# Design review: a nanobody against a DUF6894 protein

The target was a DUF6894 domain-containing protein, possibly represented here by just one domain, and the binder was a 126-residue nanobody (VHH).

Target sequence: MPRFFFHIRTRDGQLLKDPEGQECANLQVVEDDAMASAKEILAEGLLAGKPLLTGNSFEIFDERDVLVLEFPFSRAAEKPGARP

Starting nanobody: EVQLVESGGGVVQPGGSLRLSCAASGFTSSSYAMYWYRQAAGIERELIASITSRGSTNYVDSVKGRFTISRDNSENTMYLQMNSLRAEDTGLYYCARLLGPRRGYIGINPEDLLYWGQGTLVTVSS

The predicted pose of the binder on its target:
Amino acid sequence: MPRFFFHIRTRDGQLLKDPEGQECANLQVVEDDAMASAKEILAEGLLAGKPLLTGNSFEIFDERDVLVLEFPFSRAAEKPGARP
Amino acid sequence: EVQLVESGGGVVQPGGSLRLSCAASGFTSSSYAMYWYRQAAGIERELIASITSRGSTNYVDSVKGRFTISRDNSENTMYLQMNSLRAEDTGLYYCARLLGPRRGYIGINPEDLLYWGQGTLVTVSS
């Protein structure tokens, strides 16, 4: 099963590297995991009184060190289908 | 409610040893990446040791071979065993847990992305 590394790009530009990665069957599973993880981070940040964390993103790489997905945390703060 | 409570700090002579504890509540500590940071006077907090949810450990060069991070799952507690202590090890020691996913990150200094304890003071002096 392919392995993907869910690095975090912080809002101030630092890259926090995931040294272990995670096995995912395909990119849809990767995107679903990124969404679920980002939602959990945002929820815990709100409970802890942290500043709004939507300025961070996942930068997800494969085993060949190729960027395969960028996932802004702001996507996890949007309701499906909702528009202003 | 996530809480982290550090203990075990104190005054020791150079060459001495201390074991710090980080008691976790509101979560299972072995399911999360956890970290030890320290802060000397006038300096920003620095990462010194980490342990991932899968048990991989990492240390900064200044503590390698002297400090050991570990966990006791039955006590929901993380430890830092500090041996061969030096004057430059003096400071406040904090444990921290990453927000959200159970993955660990190497080289983290992201105050926004961590739960913090209140710290325990270590003083190394003759």

The site combined helix, strand and loop surfaces. It included the target's hydrophobic Phe6, Ile8, Leu16, Ile41 and Phe73, and its acidic Glu20, Asp33, Glu40 and Glu44. Numbering is sequential along each chain and follows no antibody scheme.

All structures and binding outcomes here were predicted by computer, not measured. A script chose the mutations, applying each set to the best design so far.

## CDR2 and the target's Glu20

The T52S/R54Y variant was predicted to bind less tightly than the starting design. Both original CDR2 residues had rested against target Glu20, with binder Thr52 also hydrogen-bonding to it. Removing a positive charge near this acid may have hurt, but the variant could not be placed reliably enough to tell.

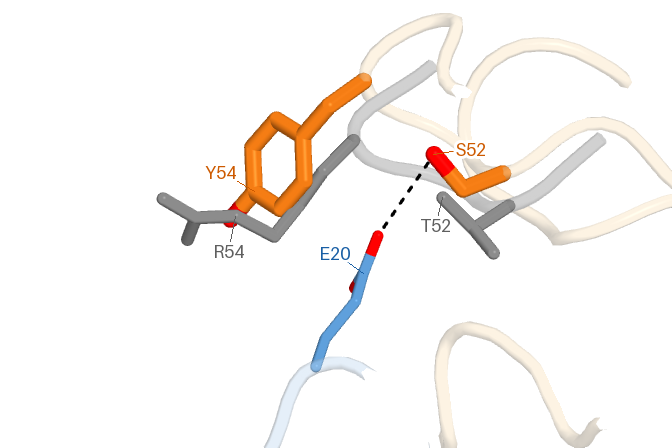
T52S/R54Y beside target Glu20, with old side chains in gray, new ones in orange and target residues in blue. Each close-up shows one of several predicted models, with close polar atoms joined by dashes; the text goes by what most predictions agree on, which may be fewer bonds.

## CDR3 across the site

For L99K/G104A/I106R, predicted binding deteriorated sharply. Binder Leu99 and Gly104 had only grazed the target, while Ile106 had paired its backbone with target Lys17 and leaned on Pro19. Replacing two hydrophobic residues with charged ones may have unsettled CDR3, although no dependable bound structure emerged.

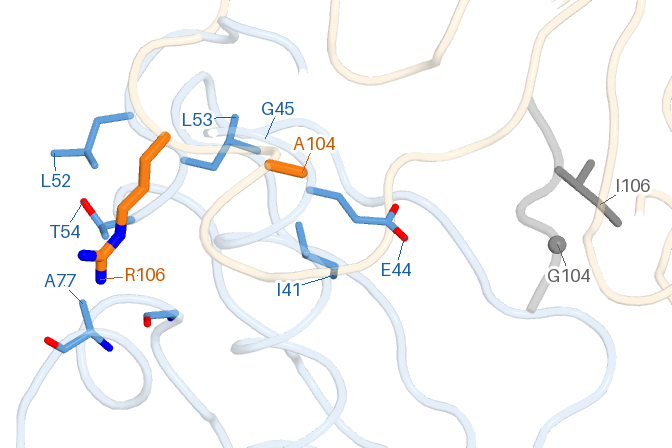
G104A and I106R, with the variant laid onto the earlier pose, and target Ile41, Glu44, Gly45, Leu52, Leu53, Thr54, Phe73 and Ala77.

G100R/D112G/Y115F pushed predicted binding downward. Originally, binder Gly100 had made a backbone hydrogen bond to target Glu44, Asp112 a salt bridge to target Arg11, and Tyr115 a contact with target Ala48. Glycine could not supply that salt bridge, but the variant's uncertain placement left the cause open.

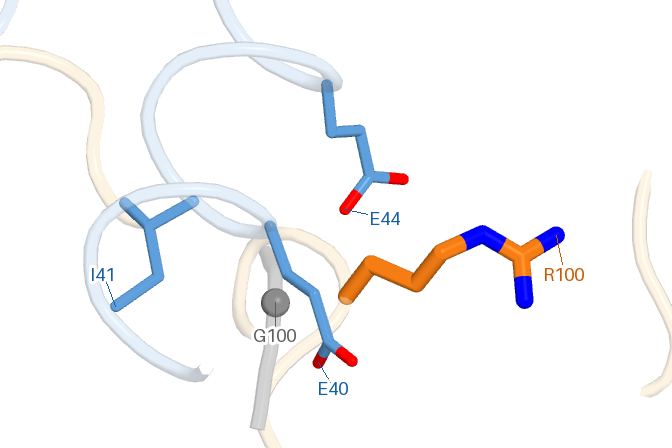
G100R with target Glu40, Ile41 and Glu44.

With L99A/I106L, modelled binding appeared diminished, so the starting design remained the best so far. Alanine shortened a binder side chain that had brushed target Ile41 and Leu53, while leucine reshaped the one against target Pro19. The new contacts were too uncertain to interpret.

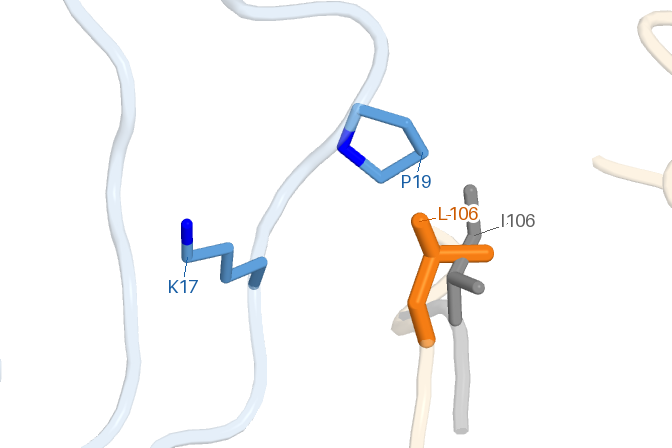
I106L with target Lys17 and Pro19.

The Y105L/G107D/Y115W variant was predicted to bind more tightly and became the best design so far. Binder Leu105 lost tyrosine's hydrogen bond to the target's Phe6 backbone but stayed against Ile8, Leu16 and Asp18. Binder position 107 made no steady contact before or after. The larger ring of Trp115 reached target Leu47 as well as Ala48, and covering that nonpolar surface plausibly contributed.

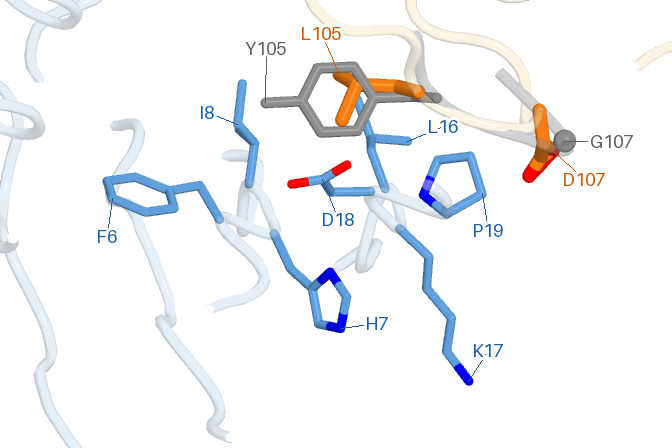
Y105L and G107D with target Phe6, His7, Ile8 and Leu16 through Pro19.

For P101K/I106L, predicted binding improved, and both mutations were carried forward. Binder position 101 exchanged proline's contacts with target Ser37 and Ile41 for a backbone hydrogen bond to Glu40, while binder Leu106 kept isoleucine's interactions. Since I106L had also appeared in a weaker variant, lysine beside the acidic helix seemed the likelier contributor, though it was not tested alone.

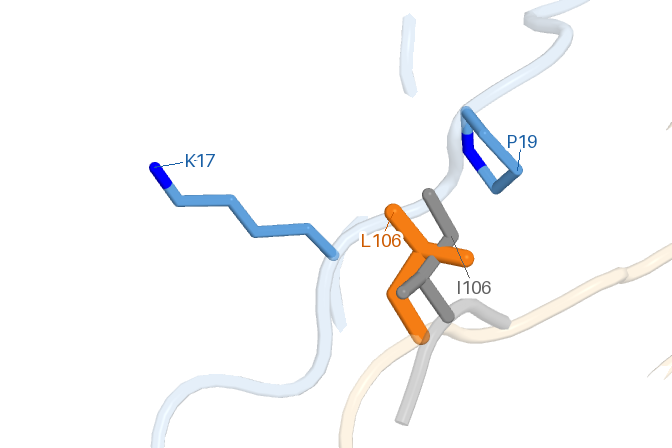
I106L with target Lys17 and Pro19.

## The hydrophobic patch and the strand edge

G100A/L113Y drove predicted binding far downward. Binder Ala100 met target Ile41 but lost the backbone bond to Glu44. Binder Tyr113 spread from leucine's contact with target Ile8 onto Leu16, Ile41, Leu53 and Phe73, and hydrogen-bonded to Asn56. These richer contacts did not explain the loss, although burying a hydroxyl among hydrophobic residues may have carried a cost.

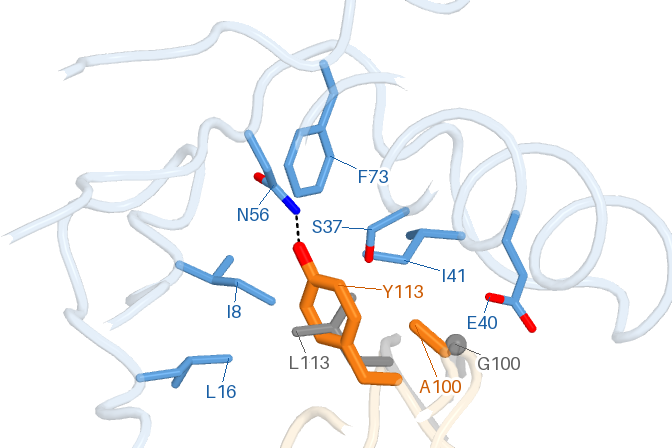
G100A/L113Y with target Ile8, Leu16, Ser37, Glu40, Ile41, Asn56 and Phe73.

In the presence of L106F/D112Q, computed binding appeared weaker. Binder Phe106 moved onto target Ile8 and Leu16, which binder Leu105 left, and the backbone pairing with target Lys17 passed to binder Asp107. This suggested that the ring had shifted the loop. Neutral Gln112 also gave up the salt bridge to target Arg11.

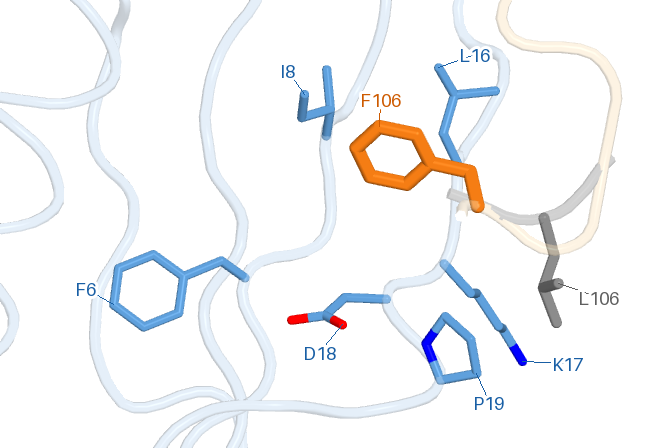
L106F with target Phe6, Ile8 and Leu16 through Pro19.

The complex with the E111D/L113N variant was predicted to be much weaker than with the best design so far. Binder Asp111 retained the backbone bond to target Lys50, whereas Asn113 left target Ile8 for Leu16. A polar amide on this hydrophobic surface was the more plausible liability.

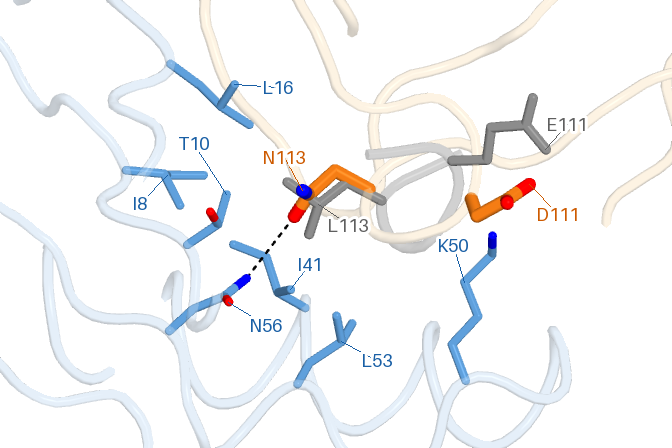
E111D/L113N with target Ile8, Thr10, Leu16, Ile41, Lys50, Leu53 and Asn56.

## Charged and polar contacts around the patch

For R103F/I108Y, predicted binding deteriorated. Binder Arg103 had formed a salt bridge with target Asp33 and a hydrogen bond with Gln22; phenylalanine could make neither and settled against target Ser37 and Phe58. Binder Tyr108 gained contact with target Gln14 and Leu16 as binder Leu105 withdrew from target Ile8 and Leu16. The added aromatic contacts apparently did not repay these losses.

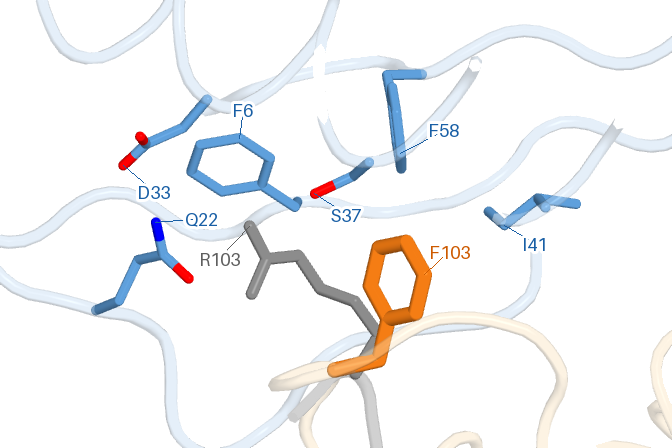
R103F with target Phe6, Gln22, Asp33, Ser37, Ile41 and Phe58.

K101V/D107P/N109D pushed computed binding downward. The binder lost backbone hydrogen bonds from position 101 to target Glu40 and from position 107 to target Gln14, while position 109 remained peripheral. Valine and proline both restrict backbone shape, which may have disfavored those bonds.

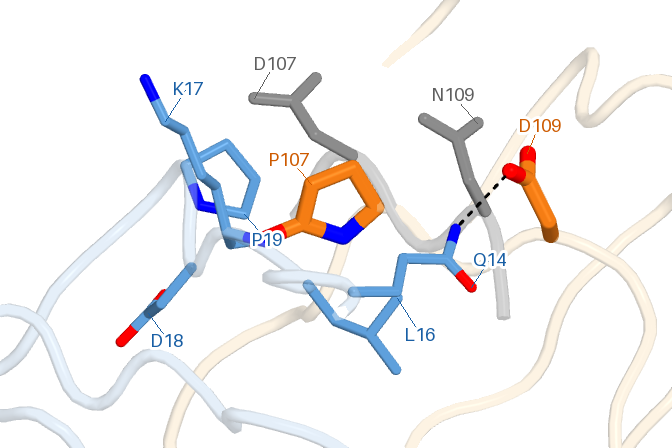
D107P and N109D, with the old binder laid onto the new pose, beside target Gln14 and Leu16 through Pro19.

With R54G/G100L/L105R, modelled binding appeared greatly diminished. CDR2 lost its hydrogen bonds to target Glu20, and binder Leu100 traded the bond to target Glu44 for contact with Ser37 and Ile41. Binder Arg105 abandoned leucine's place on target Ile8, Leu16 and Asp18 and merely skimmed Pro19. The disruption was too widespread to assign to one mutation.

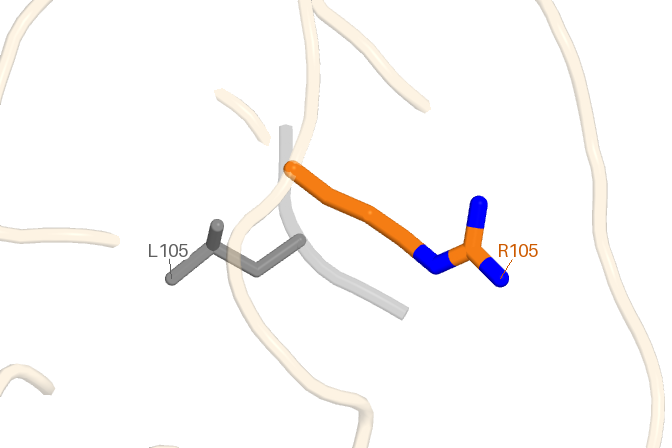
L105R, with the old binder laid onto the new pose and no target residue close enough to draw.

The R54L/D107G/N109D variant was predicted to bind less tightly than the best design so far. Binder Leu54 lost contact with target Glu20, Gly107 lost the backbone bond to target Gln14, and Asp109 stayed marginal. Binder Arg102 took over the salt bridge to target Asp33 from binder Arg103, suggesting that either arginine could serve that acid.

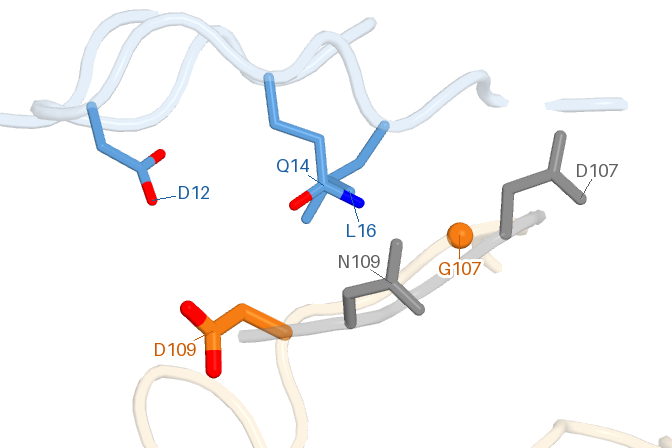
D107G and N109D with target Asp12, Gln14 and Leu16.

## The target's Pro19 loop and acidic helix

For L106W/N109D/E111Y, binding was expected to deteriorate. Binder Trp106 still lay on target Pro19 but no longer paired with the Lys17 backbone, and binder Tyr111 lost the backbone bond to target Lys50. Asp109 again made only glancing contact. The bulky rings may have pulled the binder's backbone away from its partners.

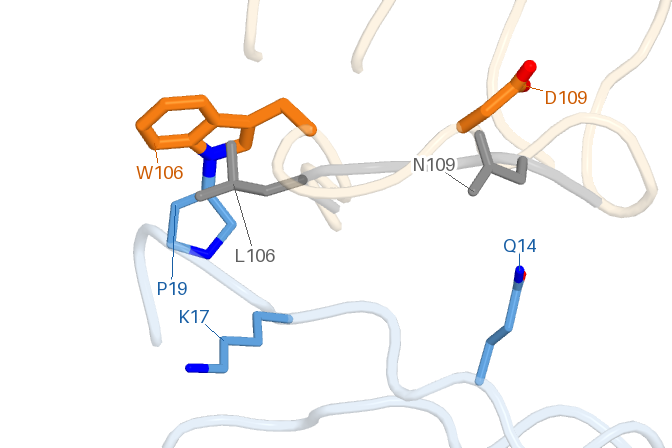
L106W and N109D with target Gln14, Lys17 and Pro19.

K101N/R103E/L106T lowered predicted binding. Binder Asn101 still hydrogen-bonded to target Glu40, but Thr106 lost its hold on target Lys17 and Pro19. Binder Glu103 forfeited arginine's contacts and put a negative charge near target Glu20, making repulsion a likely contributor.

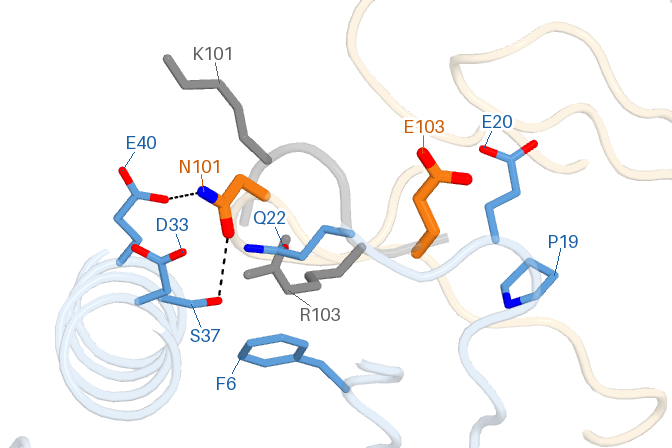
K101N and R103E with target Phe6, Pro19, Glu20, Gln22, Asp33, Ser37 and Glu40.

In the presence of L106V/W115Y, modelled binding appeared much weaker. Binder Val106 preserved the backbone pairing with target Lys17 and the contact with Pro19. Binder Tyr115 lay against target Glu44 and Ala48 but no longer reached Leu47. That lost hydrophobic cover may have mattered, though the contact changes were modest for so large a decline.

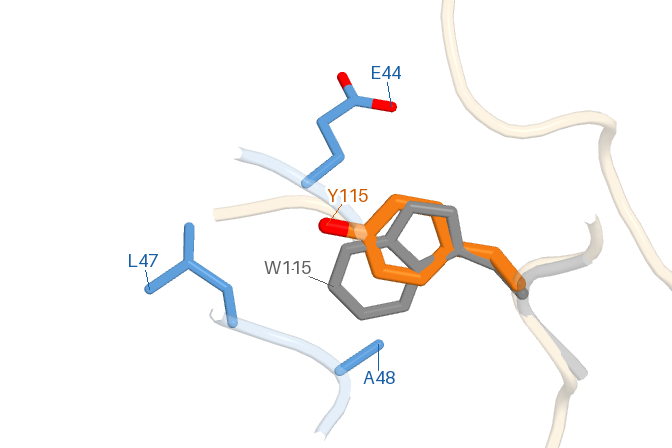
W115Y with target Glu44, Leu47 and Ala48.

The S31K/G100Y/L113F variant was predicted to bind more tightly and became the best design so far. Binder position 31, in CDR1, still made no steady contact. Tyr100 exchanged the backbone bond to target Glu44 for contacts with target Ile8, Glu40 and Ile41, and Phe113 extended from target Ile8 across Leu16, Ile41, Asn56 and Phe73. The two rings plausibly filled the hydrophobic patch together, without the hydroxyl that tyrosine had brought to position 113. Binder Lys101 also gained a salt bridge to target Glu40, and binder Arg102 replaced Arg103 at target Gln22 and Asp33, so no single change could take the credit.

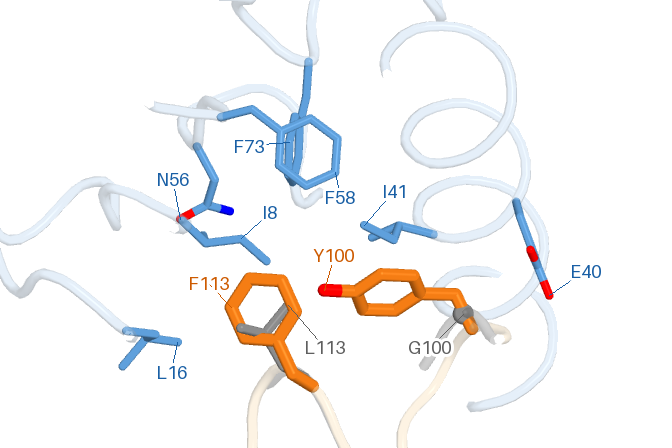
G100Y and L113F with target Ile8, Leu16, Glu40, Ile41, Asn56, Phe58 and Phe73.

For L106T/W115Y, predicted binding deteriorated sharply. Binder Thr106 kept leucine's contacts, while Tyr115 hydrogen-bonded to target Glu44 but again missed Leu47. A second large loss involving W115Y pointed to a need for tryptophan's broader ring, although both variants also put a beta-branched residue at binder position 106.

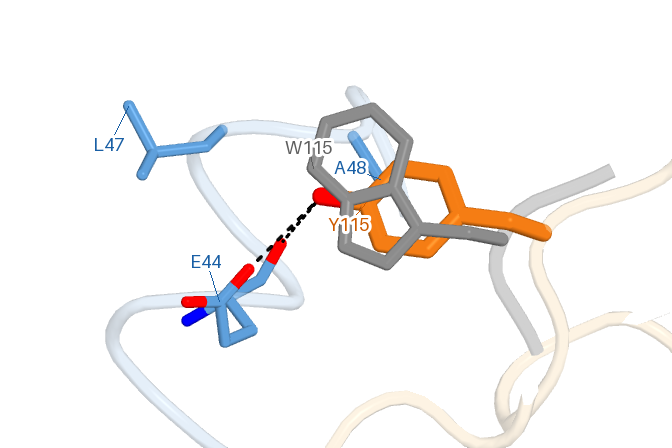
W115Y with target Glu44, Leu47 and Ala48.

R54H/K101Y/D112E pushed predicted binding far downward. Binder positions 54 and 112 touched the target only lightly before and after. Tyr101 kept the backbone bond to target Glu40 but could not replace lysine's salt bridge. Binder Leu105 also left target Leu16, and Phe113 left target Phe73, so both charge pairing and hydrophobic fit may have suffered.

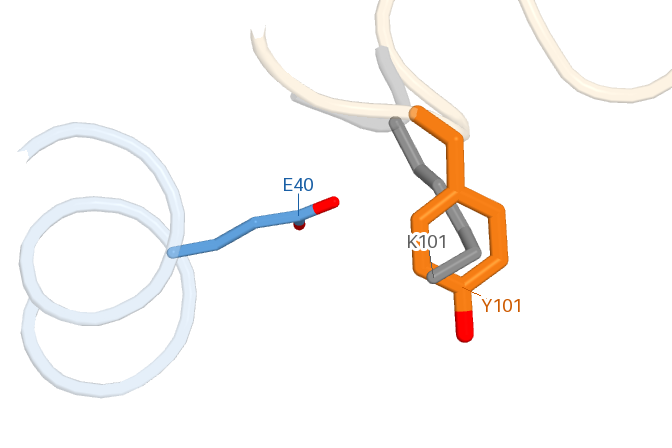
K101Y with target Glu40.

## The whole interface

The best design overall was S31K/G100Y/P101K/Y105L/I106L/G107D/L113F/Y115W. It was predicted to bind far better than the starting nanobody, with moderate confidence in the modelled interface.

Final sequence: EVQLVESGGGVVQPGGSLRLSCAASGFTSSKYAMYWYRQAAGIERELIASITSRGSTNYVDSVKGRFTISRDNSENTMYLQMNSLRAEDTGLYYCARLLYKRRGLLDINPEDFLWWGQGTLVTVSS

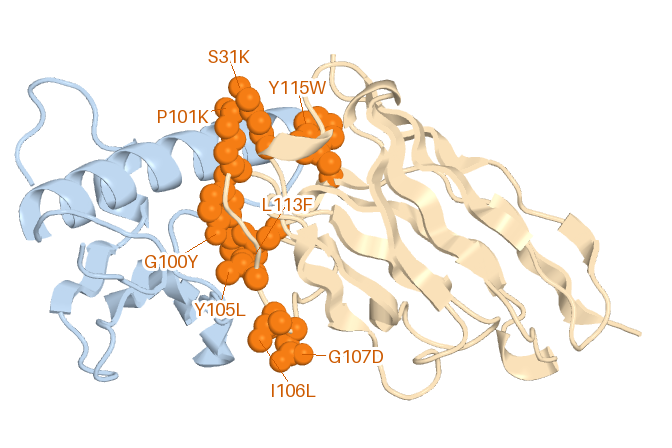
The final complex, with the target in pale blue, the binder in pale orange and side chains that differ from the start as orange spheres.

The predictions favored an interface carried by CDR3, although every preference was inferred from combined mutations. Binder Tyr100 and Phe113 covered the hydrophobic patch around target Ile8 and Ile41, and binder Trp115 covered target Leu47 and Ala48. Leucines suited binder positions 105 and 106, against target Leu16 and Pro19. Backbone hydrogen bonds tied binder position 106 to target Lys17, and positions 111 and 114 to target Lys50.

Around that core, the predictions favored positive side chains: binder Arg97, Lys101, Arg102 and Arg103 paired with target Glu44, Glu40, Asp33 and Glu20, respectively. The small polar Thr52 and Ser56 of CDR2 also met target Glu20.

The predictions disfavored combinations that removed the binder's positive charge at 101 or 103, put asparagine or tyrosine at 113, placed arginine at 105 or 106, crowded 106 with an aromatic ring, or reduced Trp115 to tyrosine.